Computed replacements at the interface between an antibody Fv and the ubiquitin Mut7-C domain-containing protein of Desulfosarcina ovata

The surface covered by the binder had two characters. One part, built from strands and their adjoining loops, was largely hydrophobic and aromatic; the other was strongly basic, with several arginines close together. The heavy chain lay mainly over the first and the light chain over the second. The target was the ubiquitin Mut7-C domain-containing protein from Desulfosarcina ovata, and the binder was an antibody Fv.

The target sequence was: MKIRVRLYGTLGNDIPDHDRRTGKRVALPDGSKVSDLIAHLSIPPGKIGIITVDGNLAKAFDTLFEGNYVCMYHPIAGG

The starting heavy and light chains were: VH: EVQLVESGGVLVKPGGSLKLSCAASGFNLDNFFISWVRQTPEKRLEWVATIVVGVDFIYYTDDVKGRFTVSRDNARNNLFLQMSHLRSEDTGIYYCSRTGLDFKDAFWGRGTTLTVSS VL: DIQMTQSPTSLSVSVGETVTITCRISENDYVNIAWYQQKEGKSPQLLVYAIDELADGVPSRFSGSGSGTQYSLKINSLQSEDFGNYYCQHNEELPWTFGGGTKVEIK

Structure prediction before any mutation:
Amino acid sequence: MKIRVRLYGTLGNDIPDHDRRTGKRVALPDGSKVSDLIAHLSIPPGKIGIITVDGNLAKAFDTLFEGNYVCMYHPIAGG
Amino acid sequence: EVQLVESGGVLVKPGGSLKLSCAASGFNLDNFFISWVRQTPEKRLEWVATIVVGVDFIYYTDDVKGRFTVSRDNARNNLFLQMSHLRSEDTGIYYCSRTGLDFKDAFWGRGTTLTVSS
Amino acid sequence: DIQMTQSPTSLSVSVGETVTITCRISENDYVNIAWYQQKEGKSPQLLVYAIDELADGVPSRFSGSGSGTQYSLKINSLQSEDFGNYYCQHNEELPWTFGGGTKVEIK
Repeated sequence: MKIRVRLYGTLGNDIPDHDRRTGKRVALPDGSKVSDLIAHLSIPPGKIGIITVDGNLAKAFDTLFEGNYVCMYHPIAGG
Repeated sequence: EVQLVESGGVLVKPGGSLKLSCAASGFNLDNFFISWVRQTPEKRLEWVATIVVGVDFIYYTDDVKGRFTVSRDNARNNLFLQMSHLRSEDTGIYYCSRTGLDFKDAFWGRGTTLTVSS
Repeated sequence: DIQMTQSPTSLSVSVGETVTITCRISENDYVNIAWYQQKEGKSPQLLVYAIDELADGVPSRFSGSGSGTQYSLKINSLQSEDFGNYYCQHNEELPWTFGGGTKVEIK
């Protein structure tokens, strides 16, 4: 299955082919979960504060489907 | 109907404490960014604190960190901003704001006015 | 933190004129930008999200555009109800910040 991922702030800085405008297209096996996407991207779990799938809050064990739009936001301590 | 109603703004002396309330109705708090935003007398807008209730996420700007605390009353769908060590630069209109997690909509209350003055 | 510089600070314009407000960003990359309108005595109202998408119920005379470090809000054929303050706002990372505002006055 193919999904699109948008990494907000600095989360995408070290992610190959991530563009803030278009995100990154990611191919995963059918039945993959949000945790599988995080592992695929090699993002330390502690760097992600909020995950949404198609505009709704998501958790690591939620299943992803073809065409999902996934957004990730890091927990920012100000300043 | 979505409503956000702020209350509790008054005149407080510097160094004082105050608790603001945001009464939310017509929606579930869990699936949104809920924020306190203040507007200074000069009309500048400043984000103060943001919470995502569904994942227990809370962010404070550096200016208020350690002085302000956001809390929730789950039974009444209310959010609170507990403020301490108030300064004159905290003076302003405090809004409670709801932003969709996809950023496609935003809803703001009418605000409540805090004045910090001797 | 992402810094935003909004210009002009104020405008005096006649009904029917076209207005452009700009917002310059301290980043060198695309930043997710919204635009708000605040009429006197009211709270801010969302006009534009995601740079160029109109919020629900916003008249088509409003439009957003931009890329890189520069973003704009355009008001075509300004109406008497359009006077007030306008703010750009980014939501790319916390803290979200606003531009300094633009006061639009009707002559």

Every structure was predicted, and every verdict on binding was derived from those predictions; nothing was measured. Residues were numbered sequentially along each chain, not by an antibody scheme. In the starting model, heavy-chain Phe33, Val52, Phe57 and Leu101 packed around the target's Ile50, Leu57 and Tyr73, while heavy-chain Asn31 hydrogen-bonded to Asn56 and to the backbone of Leu57. Light-chain Glu27 formed a salt bridge with the target's Arg20, and light-chain Glu92 formed salt bridges with Arg6 and Arg20 and hydrogen bonds with Gly9. Each variant below was built on the parent sequence, meaning the best design up to that point.

The first variant carried light-chain Y30S. Tyr30, in CDR-L1, packed on the target's Arg20 and Arg21, and its backbone hydrogen-bonded to Arg20. Scoring of Y30S against the target placed its predicted binding level with that of the parent sequence, which was retained. Ser30 lost the packing but kept the backbone hydrogen bond, which may be why the smaller side chain cost so little.

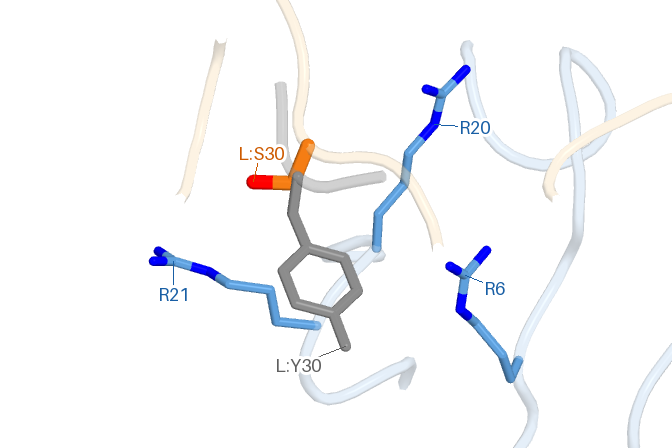
Light-chain Y30S beside the target's Arg6, Arg20 and Arg21, with the old side chain in gray, the new one in orange and target residues in blue. Here and below, any dashes link polar atoms that lie close in one sampled model; the text goes by what most predictions agree on, which may be fewer bonds.

The next variant combined two heavy-chain replacements, V52I in CDR-H2 and L101F in CDR-H3. Val52 packed on the target's Ile50 and Leu57; Leu101 packed on Thr52 and Leu57, and its backbone hydrogen-bonded to Tyr73. For this variant, binding was expected to be weaker than the parent sequence's, and neither replacement was kept. Both new residues made the same contacts as the old, so the contacts did not explain the loss.

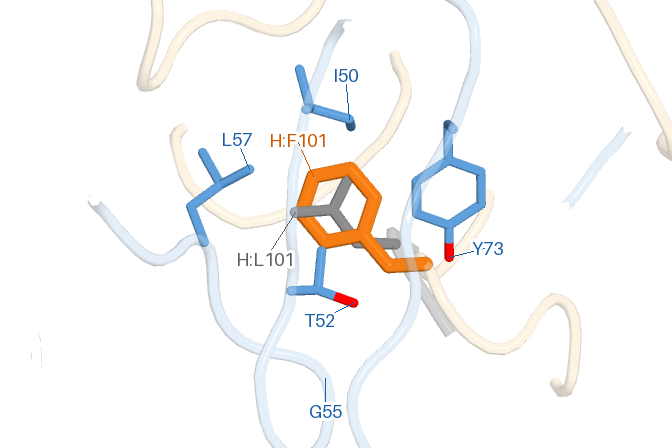
Heavy-chain L101F beside the target's Ile50, Thr52, Gly55, Leu57 and Tyr73.

Heavy-chain G54R was then paired with light-chain Y30W. Gly54, in CDR-H2, only grazed the target's Leu57, and Tyr30 held Arg20 and Arg21 as before. With both replacements made, binding to the target would probably have been compromised, according to the prediction, and the parent sequence stood. Arg54 now packed on Leu57 and Trp30 kept all of Tyr30's contacts, but heavy-chain Asn31 lost its hydrogen bond to Asn56. A bulky charged side chain against a leucine may have been a poor match, though the pair was not separated.

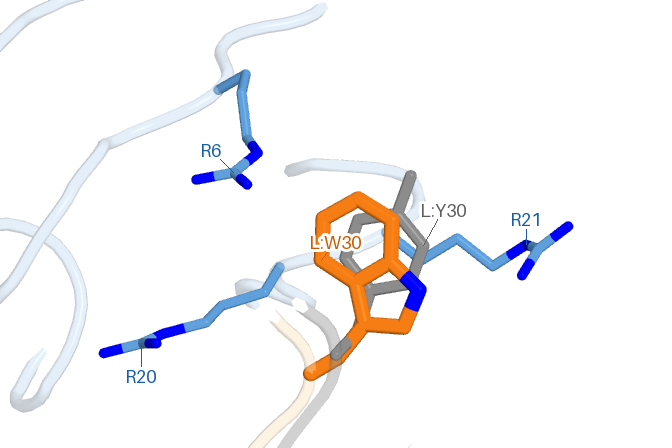
Light-chain Y30W beside the target's Arg6, Arg20 and Arg21.

Heavy-chain D102S was tried alone. Asp102, in CDR-H3, made only slight contact with the target's Gly55. When it came to D102S, binding to the target was predicted to get worse, and Asp102 was retained. Ser102 touched Gly55 just as lightly. The one listed loss was remote, light-chain Glu92 no longer packing on Arg20, so the local contacts gave no clear reason.

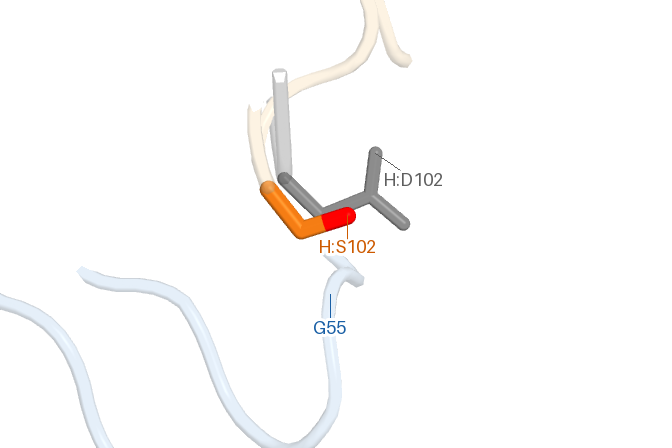
Heavy-chain D102S beside the target's Gly55.

A further variant joined heavy-chain D30I, in CDR-H1, to light-chain Y30E. Heavy-chain Asp30 lay at the edge of the target's Leu57; light-chain Tyr30 packed on the two arginines. Scoring placed the variant's predicted binding level with the parent sequence's, which was not replaced. Ile30 had no lasting contact. Glu30 kept only the backbone hydrogen bond to Arg20, while light-chain Asp52 gained a salt bridge with Arg21. New contacts around Arg21 may have offset the lost packing.

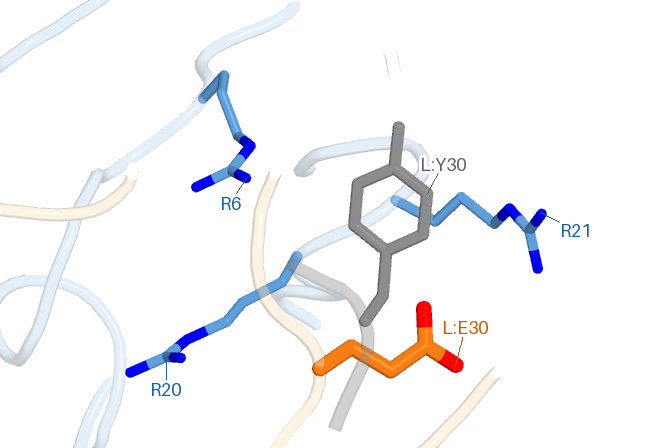
Light-chain Y30E beside the target's Arg6, Arg20 and Arg21.

Light-chain N32P changed a single CDR-L1 residue, Asn32, which packed on the target's Tyr8. For the N32P variant, binding was expected to be stronger than the parent sequence's, and it became the new parent sequence. Pro32 gave up Tyr8 and made only marginal contact with Arg6, so added contact was not the explanation. Proline restricts a backbone, and a more rigid loop was a possible reason.

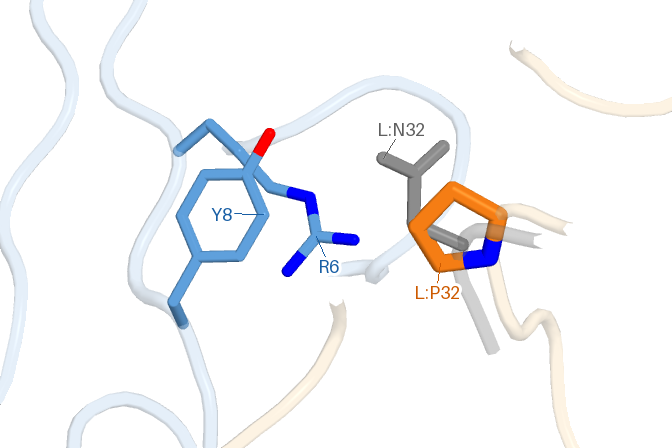
Light-chain N32P beside the target's Arg6 and Tyr8.

On this background, heavy-chain Y59R was combined with light-chain Y30W. Tyr59, in CDR-H2, packed on the target's Ile76, and Tyr30 on Arg20 and Arg21. If both were made, binding would probably have been left untouched, by the prediction, and neither was carried forward. Arg59 packed on Pro75 instead, and Trp30 reproduced Tyr30's contacts. The exchange of one contact for another at the edge of the site fitted the neutral result.

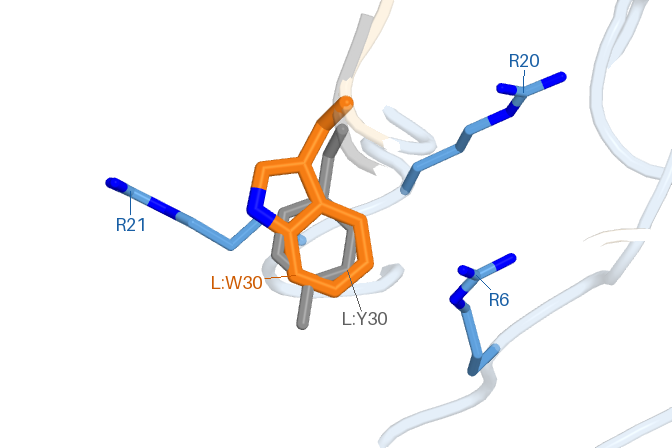
Light-chain Y30W beside the target's Arg6, Arg20 and Arg21.

Heavy-chain F57Y was tested with light-chain E92Q. Phe57, in CDR-H2, packed on the target's Ile50 and Pro75; Glu92, in CDR-L3, bridged Arg6 and Arg20 and hydrogen-bonded with Gly9. With these two replacements, binding was predicted to get much worse, and the parent sequence stayed. Tyr57 actually gained contacts, including a hydrogen bond to the backbone of His74. Gln92 kept a hydrogen bond to Arg6 but lost both salt bridges. Loss of negative charge opposite two arginines was the likelier cause, though the variant did not isolate it.

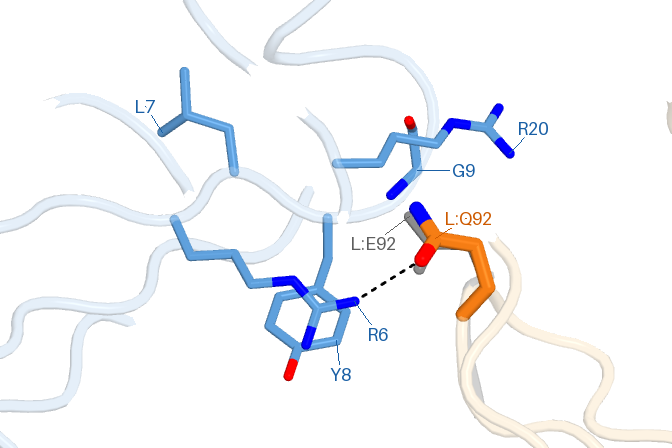
Light-chain E92Q beside the target's Arg6, Leu7, Tyr8, Gly9 and Arg20.

Heavy-chain L101F returned, now beside D102Q. Leu101 packed on the target's Thr52 and Leu57, and Asp102 brushed Gly55. Scoring of the pair placed its predicted binding above the parent sequence's, and both replacements were carried forward. Phe101 kept the contacts of Leu101, including the backbone hydrogen bond to Tyr73, while Gln102 packed on Tyr69. The longer, uncharged side chain at 102 may have helped by reaching this tyrosine, but the two effects could not be divided.

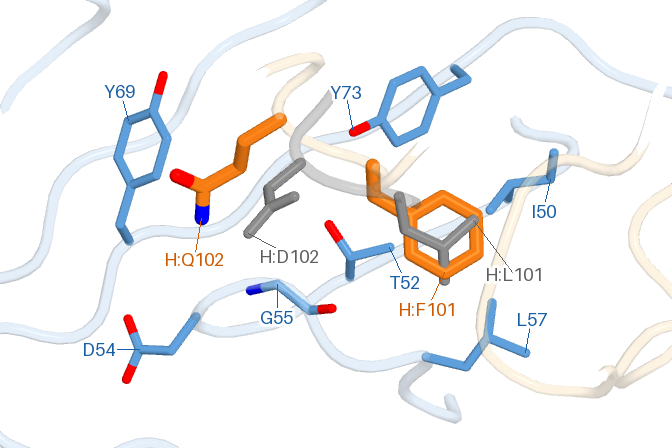
Heavy-chain L101F and D102Q beside the target's Ile50, Thr52, Asp54, Gly55, Leu57, Tyr69 and Tyr73.

Two light-chain replacements followed together, Y30F and E92D. Tyr30 had its backbone hydrogen bond and packing at the arginines, and Glu92 its salt bridges to Arg6 and Arg20. For this variant, binding was expected to be much weaker than the parent sequence's, and neither was kept. Phe30 still packed on both arginines but lost the backbone hydrogen bond. Asp92 held Arg20 but not Arg6, and the salt bridge from light-chain Glu27 disappeared. Aspartate is shorter than glutamate, which may explain the lost reach to Arg6.

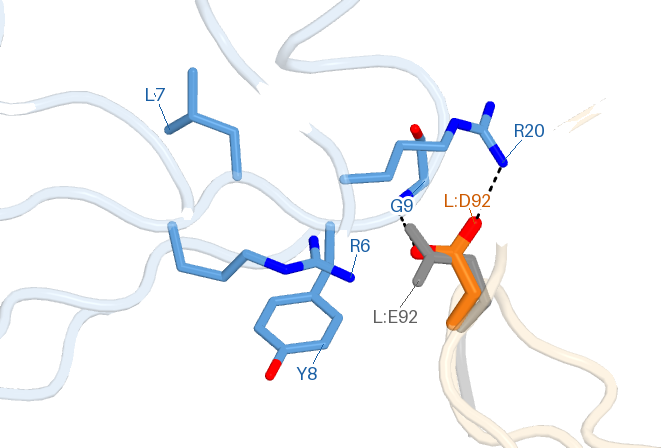
Light-chain E92D beside the target's Arg6, Leu7, Tyr8, Gly9 and Arg20.

Heavy-chain I58T, in CDR-H2, was joined to heavy-chain F101M. Ile58 had no lasting contact with the target; Phe101 packed on Thr52 and Leu57. If both were made, binding would probably have been compromised, the prediction suggested, and the parent sequence was unchanged. Thr58 lightly touched Ile76, Ala77 and Gly78, and Met101 retained every listed contact of Phe101. The loss of an aromatic ring at 101 was one possible reason, but the contacts did not show it.

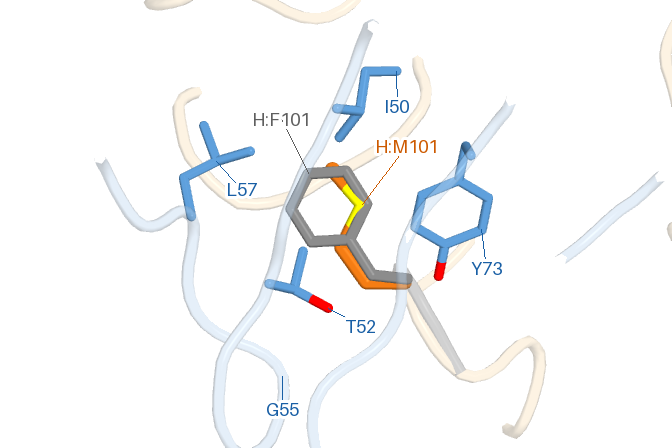
Heavy-chain F101M beside the target's Ile50, Thr52, Gly55, Leu57 and Tyr73.

Heavy-chain F33W, in CDR-H1, was made with heavy-chain Q102D, which restored the original aspartate. Phe33 packed on the target's Ile50 and Tyr73, and Gln102 on Tyr69. For this pair, binding to the target was predicted to get worse, and Phe33 and Gln102 remained. Trp33 packed on the same two residues, whereas Asp102 had no steady contact. The loss of Tyr69 may have contributed, although the larger ring at 33 could not be excluded.

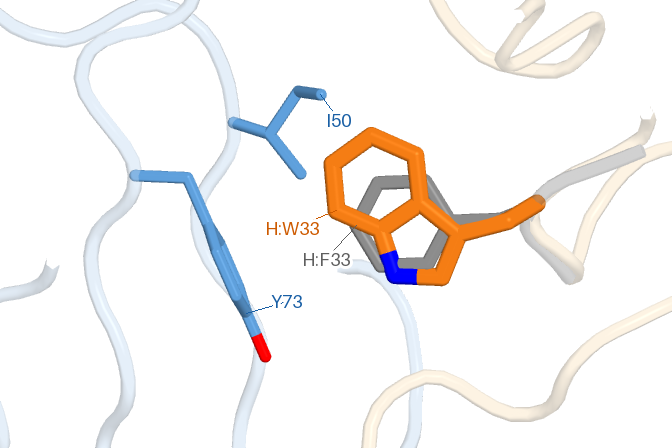
Heavy-chain F33W beside the target's Ile50 and Tyr73.

Heavy-chain D30E was combined with light-chain Y30Q. Heavy-chain Asp30 skimmed the target's Leu57, and light-chain Tyr30 made its usual contacts with Arg20 and Arg21. Scoring placed the variant's predicted binding far below the parent sequence's, which was retained. Glu30 changed little locally. Gln30 hydrogen-bonded to Asp19 but lost its contacts with both arginines, and heavy-chain Asn31 lost its hydrogen bond to the backbone of Leu57. These lost polar contacts may account for the drop, without showing which replacement caused it.

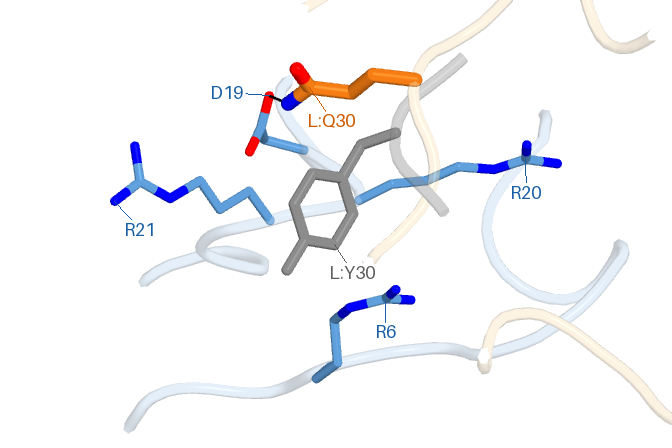
Light-chain Y30Q beside the target's Arg6, Asp19, Arg20 and Arg21.

Heavy-chain F57N and F101Y were introduced together. Phe57 packed on the target's Ile50 and Pro75, and Phe101 on Thr52 and Leu57. For this variant, binding was expected to be far weaker than the parent sequence's, and both phenylalanines stayed. The model no longer placed the binder reliably, so no new contacts could be read. Putting polar groups into a hydrophobic patch was a plausible cause, with asparagine the more drastic change.

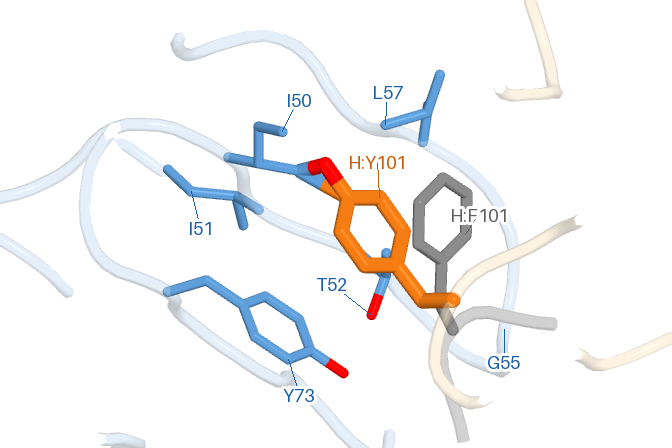
Heavy-chain F101Y beside the target's Ile50, Ile51, Thr52, Gly55, Leu57 and Tyr73.

Heavy-chain Q102D was next paired with light-chain P32S. Gln102 packed on the target's Tyr69, while Pro32 sat at the margin of Arg6. If both were made, binding would probably have been badly compromised, by the prediction, and neither was adopted. Asp102 lost Tyr69, Ser32 touched Arg6 as faintly as proline had, and light-chain Glu27 lost its salt bridge with Arg20. The lost charge pairing may have mattered, but the pair left the cause open.

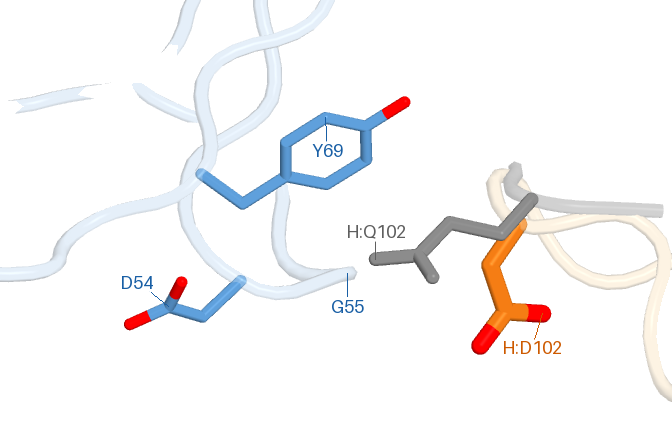
Heavy-chain Q102D beside the target's Asp54, Gly55 and Tyr69.

Light-chain I51V changed one residue of CDR-L2. Ile51 lay only lightly against the target's Arg21. With I51V, binding was predicted to stay where it was, and the parent sequence was kept. Val51 had no steady contact, and so slight a contact was probably worth little.

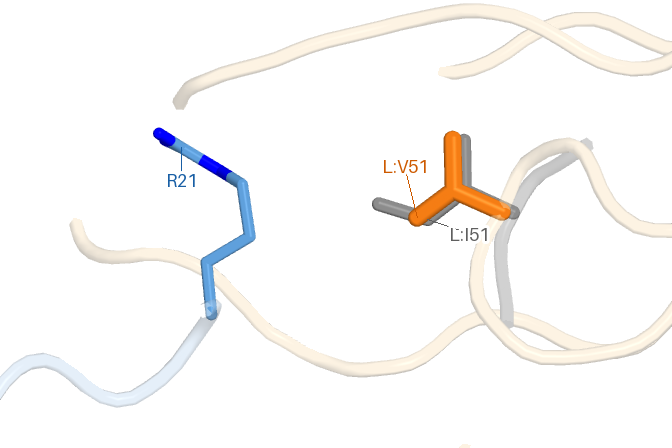
Light-chain I51V beside the target's Arg21.

Heavy-chain V55T, in CDR-H2, was then combined with light-chain Y30Q. Val55 packed on the target's Leu57, and Tyr30 on Arg20 and Arg21. Scoring placed the pair's predicted binding above the parent sequence's, and both replacements were carried forward. Thr55 packed on Ile50 as well as Leu57. This time Gln30 kept the backbone hydrogen bond to Arg20 and packed on Arg21, and light-chain Pro32 and Ile51 packed on Arg20 and Arg21. The wider contact may explain the gain, which belonged to the pair.

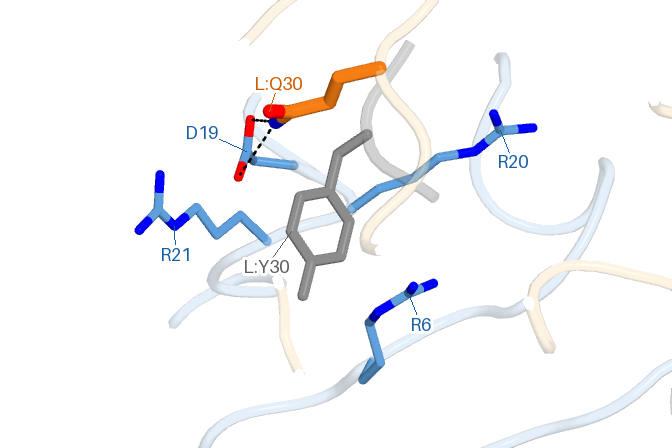
Light-chain Y30Q beside the target's Arg6, Asp19, Arg20 and Arg21.

Heavy-chain I58L was made with light-chain D52Y. Ile58 just reached the target's Ile76, and Asp52, in CDR-L2, formed a salt bridge with Arg21. For this variant, binding was expected to be on par with the parent sequence's, which was retained. Leu58 behaved like isoleucine. Tyr52 packed on Arg21 in place of the salt bridge, and light-chain Ile51 lost its packing there. Aromatic packing on arginine may have compensated for the lost charge pair.

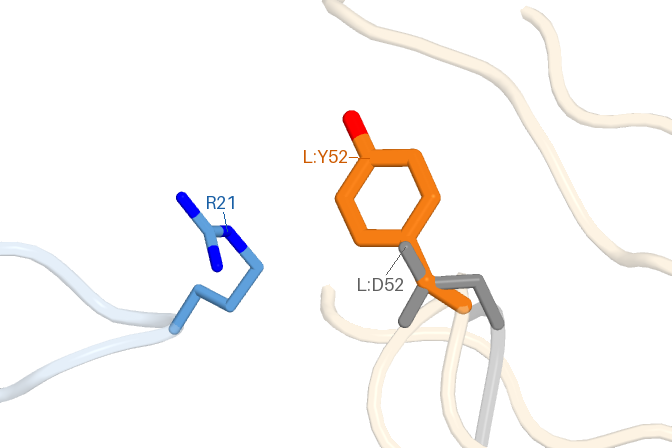
Light-chain D52Y beside the target's Arg21.

The best design was therefore the parent sequence that carried heavy-chain V55T, L101F and D102Q with light-chain Y30Q and N32P. Its binding was predicted to be far stronger than that of the starting design, and its modelled interface was confident.

The final heavy and light chains were: VH: EVQLVESGGVLVKPGGSLKLSCAASGFNLDNFFISWVRQTPEKRLEWVATIVVGTDFIYYTDDVKGRFTVSRDNARNNLFLQMSHLRSEDTGIYYCSRTGFQFKDAFWGRGTTLTVSS VL: DIQMTQSPTSLSVSVGETVTITCRISENDQVPIAWYQQKEGKSPQLLVYAIDELADGVPSRFSGSGSGTQYSLKINSLQSEDFGNYYCQHNEELPWTFGGGTKVEIK

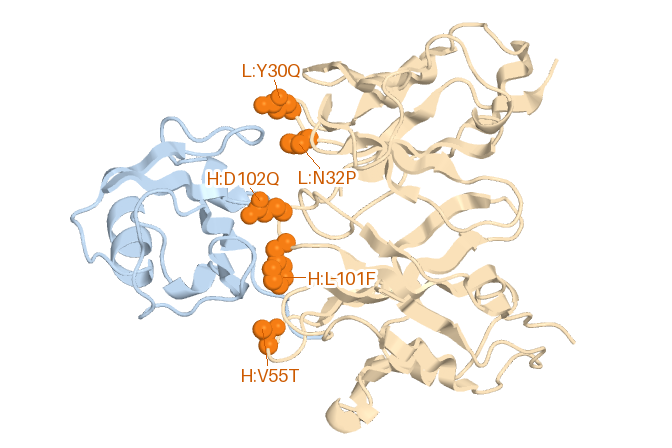
The whole final complex, with the target in pale blue, the binder in pale orange and the side chains that differ from the start as orange spheres.

Taken together, the predictions favored a binder that met the two parts of this surface with different chemistry. Over Ile50, Thr52, Leu57 and Tyr73, they favored phenylalanine at heavy-chain 33, 57 and 101. Every variant that altered one of these phenylalanines fared worse, but always alongside a second replacement. Phe101 itself appeared in one weaker pair and one stronger pair, so its own value remained uncertain. At heavy-chain 102, glutamine was favored for its contact with Tyr69; serine did worse on its own, and both returns to aspartate came in weaker pairs.

Over the arginines, acidic side chains suited the target. Glutamate at light-chain 92 appeared the most important, since glutamine and aspartate each came in a much weaker variant, though never alone. Light-chain 52 was more forgiving, accepting aspartate or tyrosine. Light-chain 30 tolerated several side chains, and the two much weaker variants there were those in which its backbone hydrogen bond to Arg20 was lost. Proline at light-chain 32 was favored on its own evidence. The predictions advised against removing the charge or shortening the side chain at light-chain 92, and against placing polar residues in the hydrophobic patch at heavy-chain 57. Threonine at heavy-chain 55, nearer the patch's edge, was accepted within a stronger pair.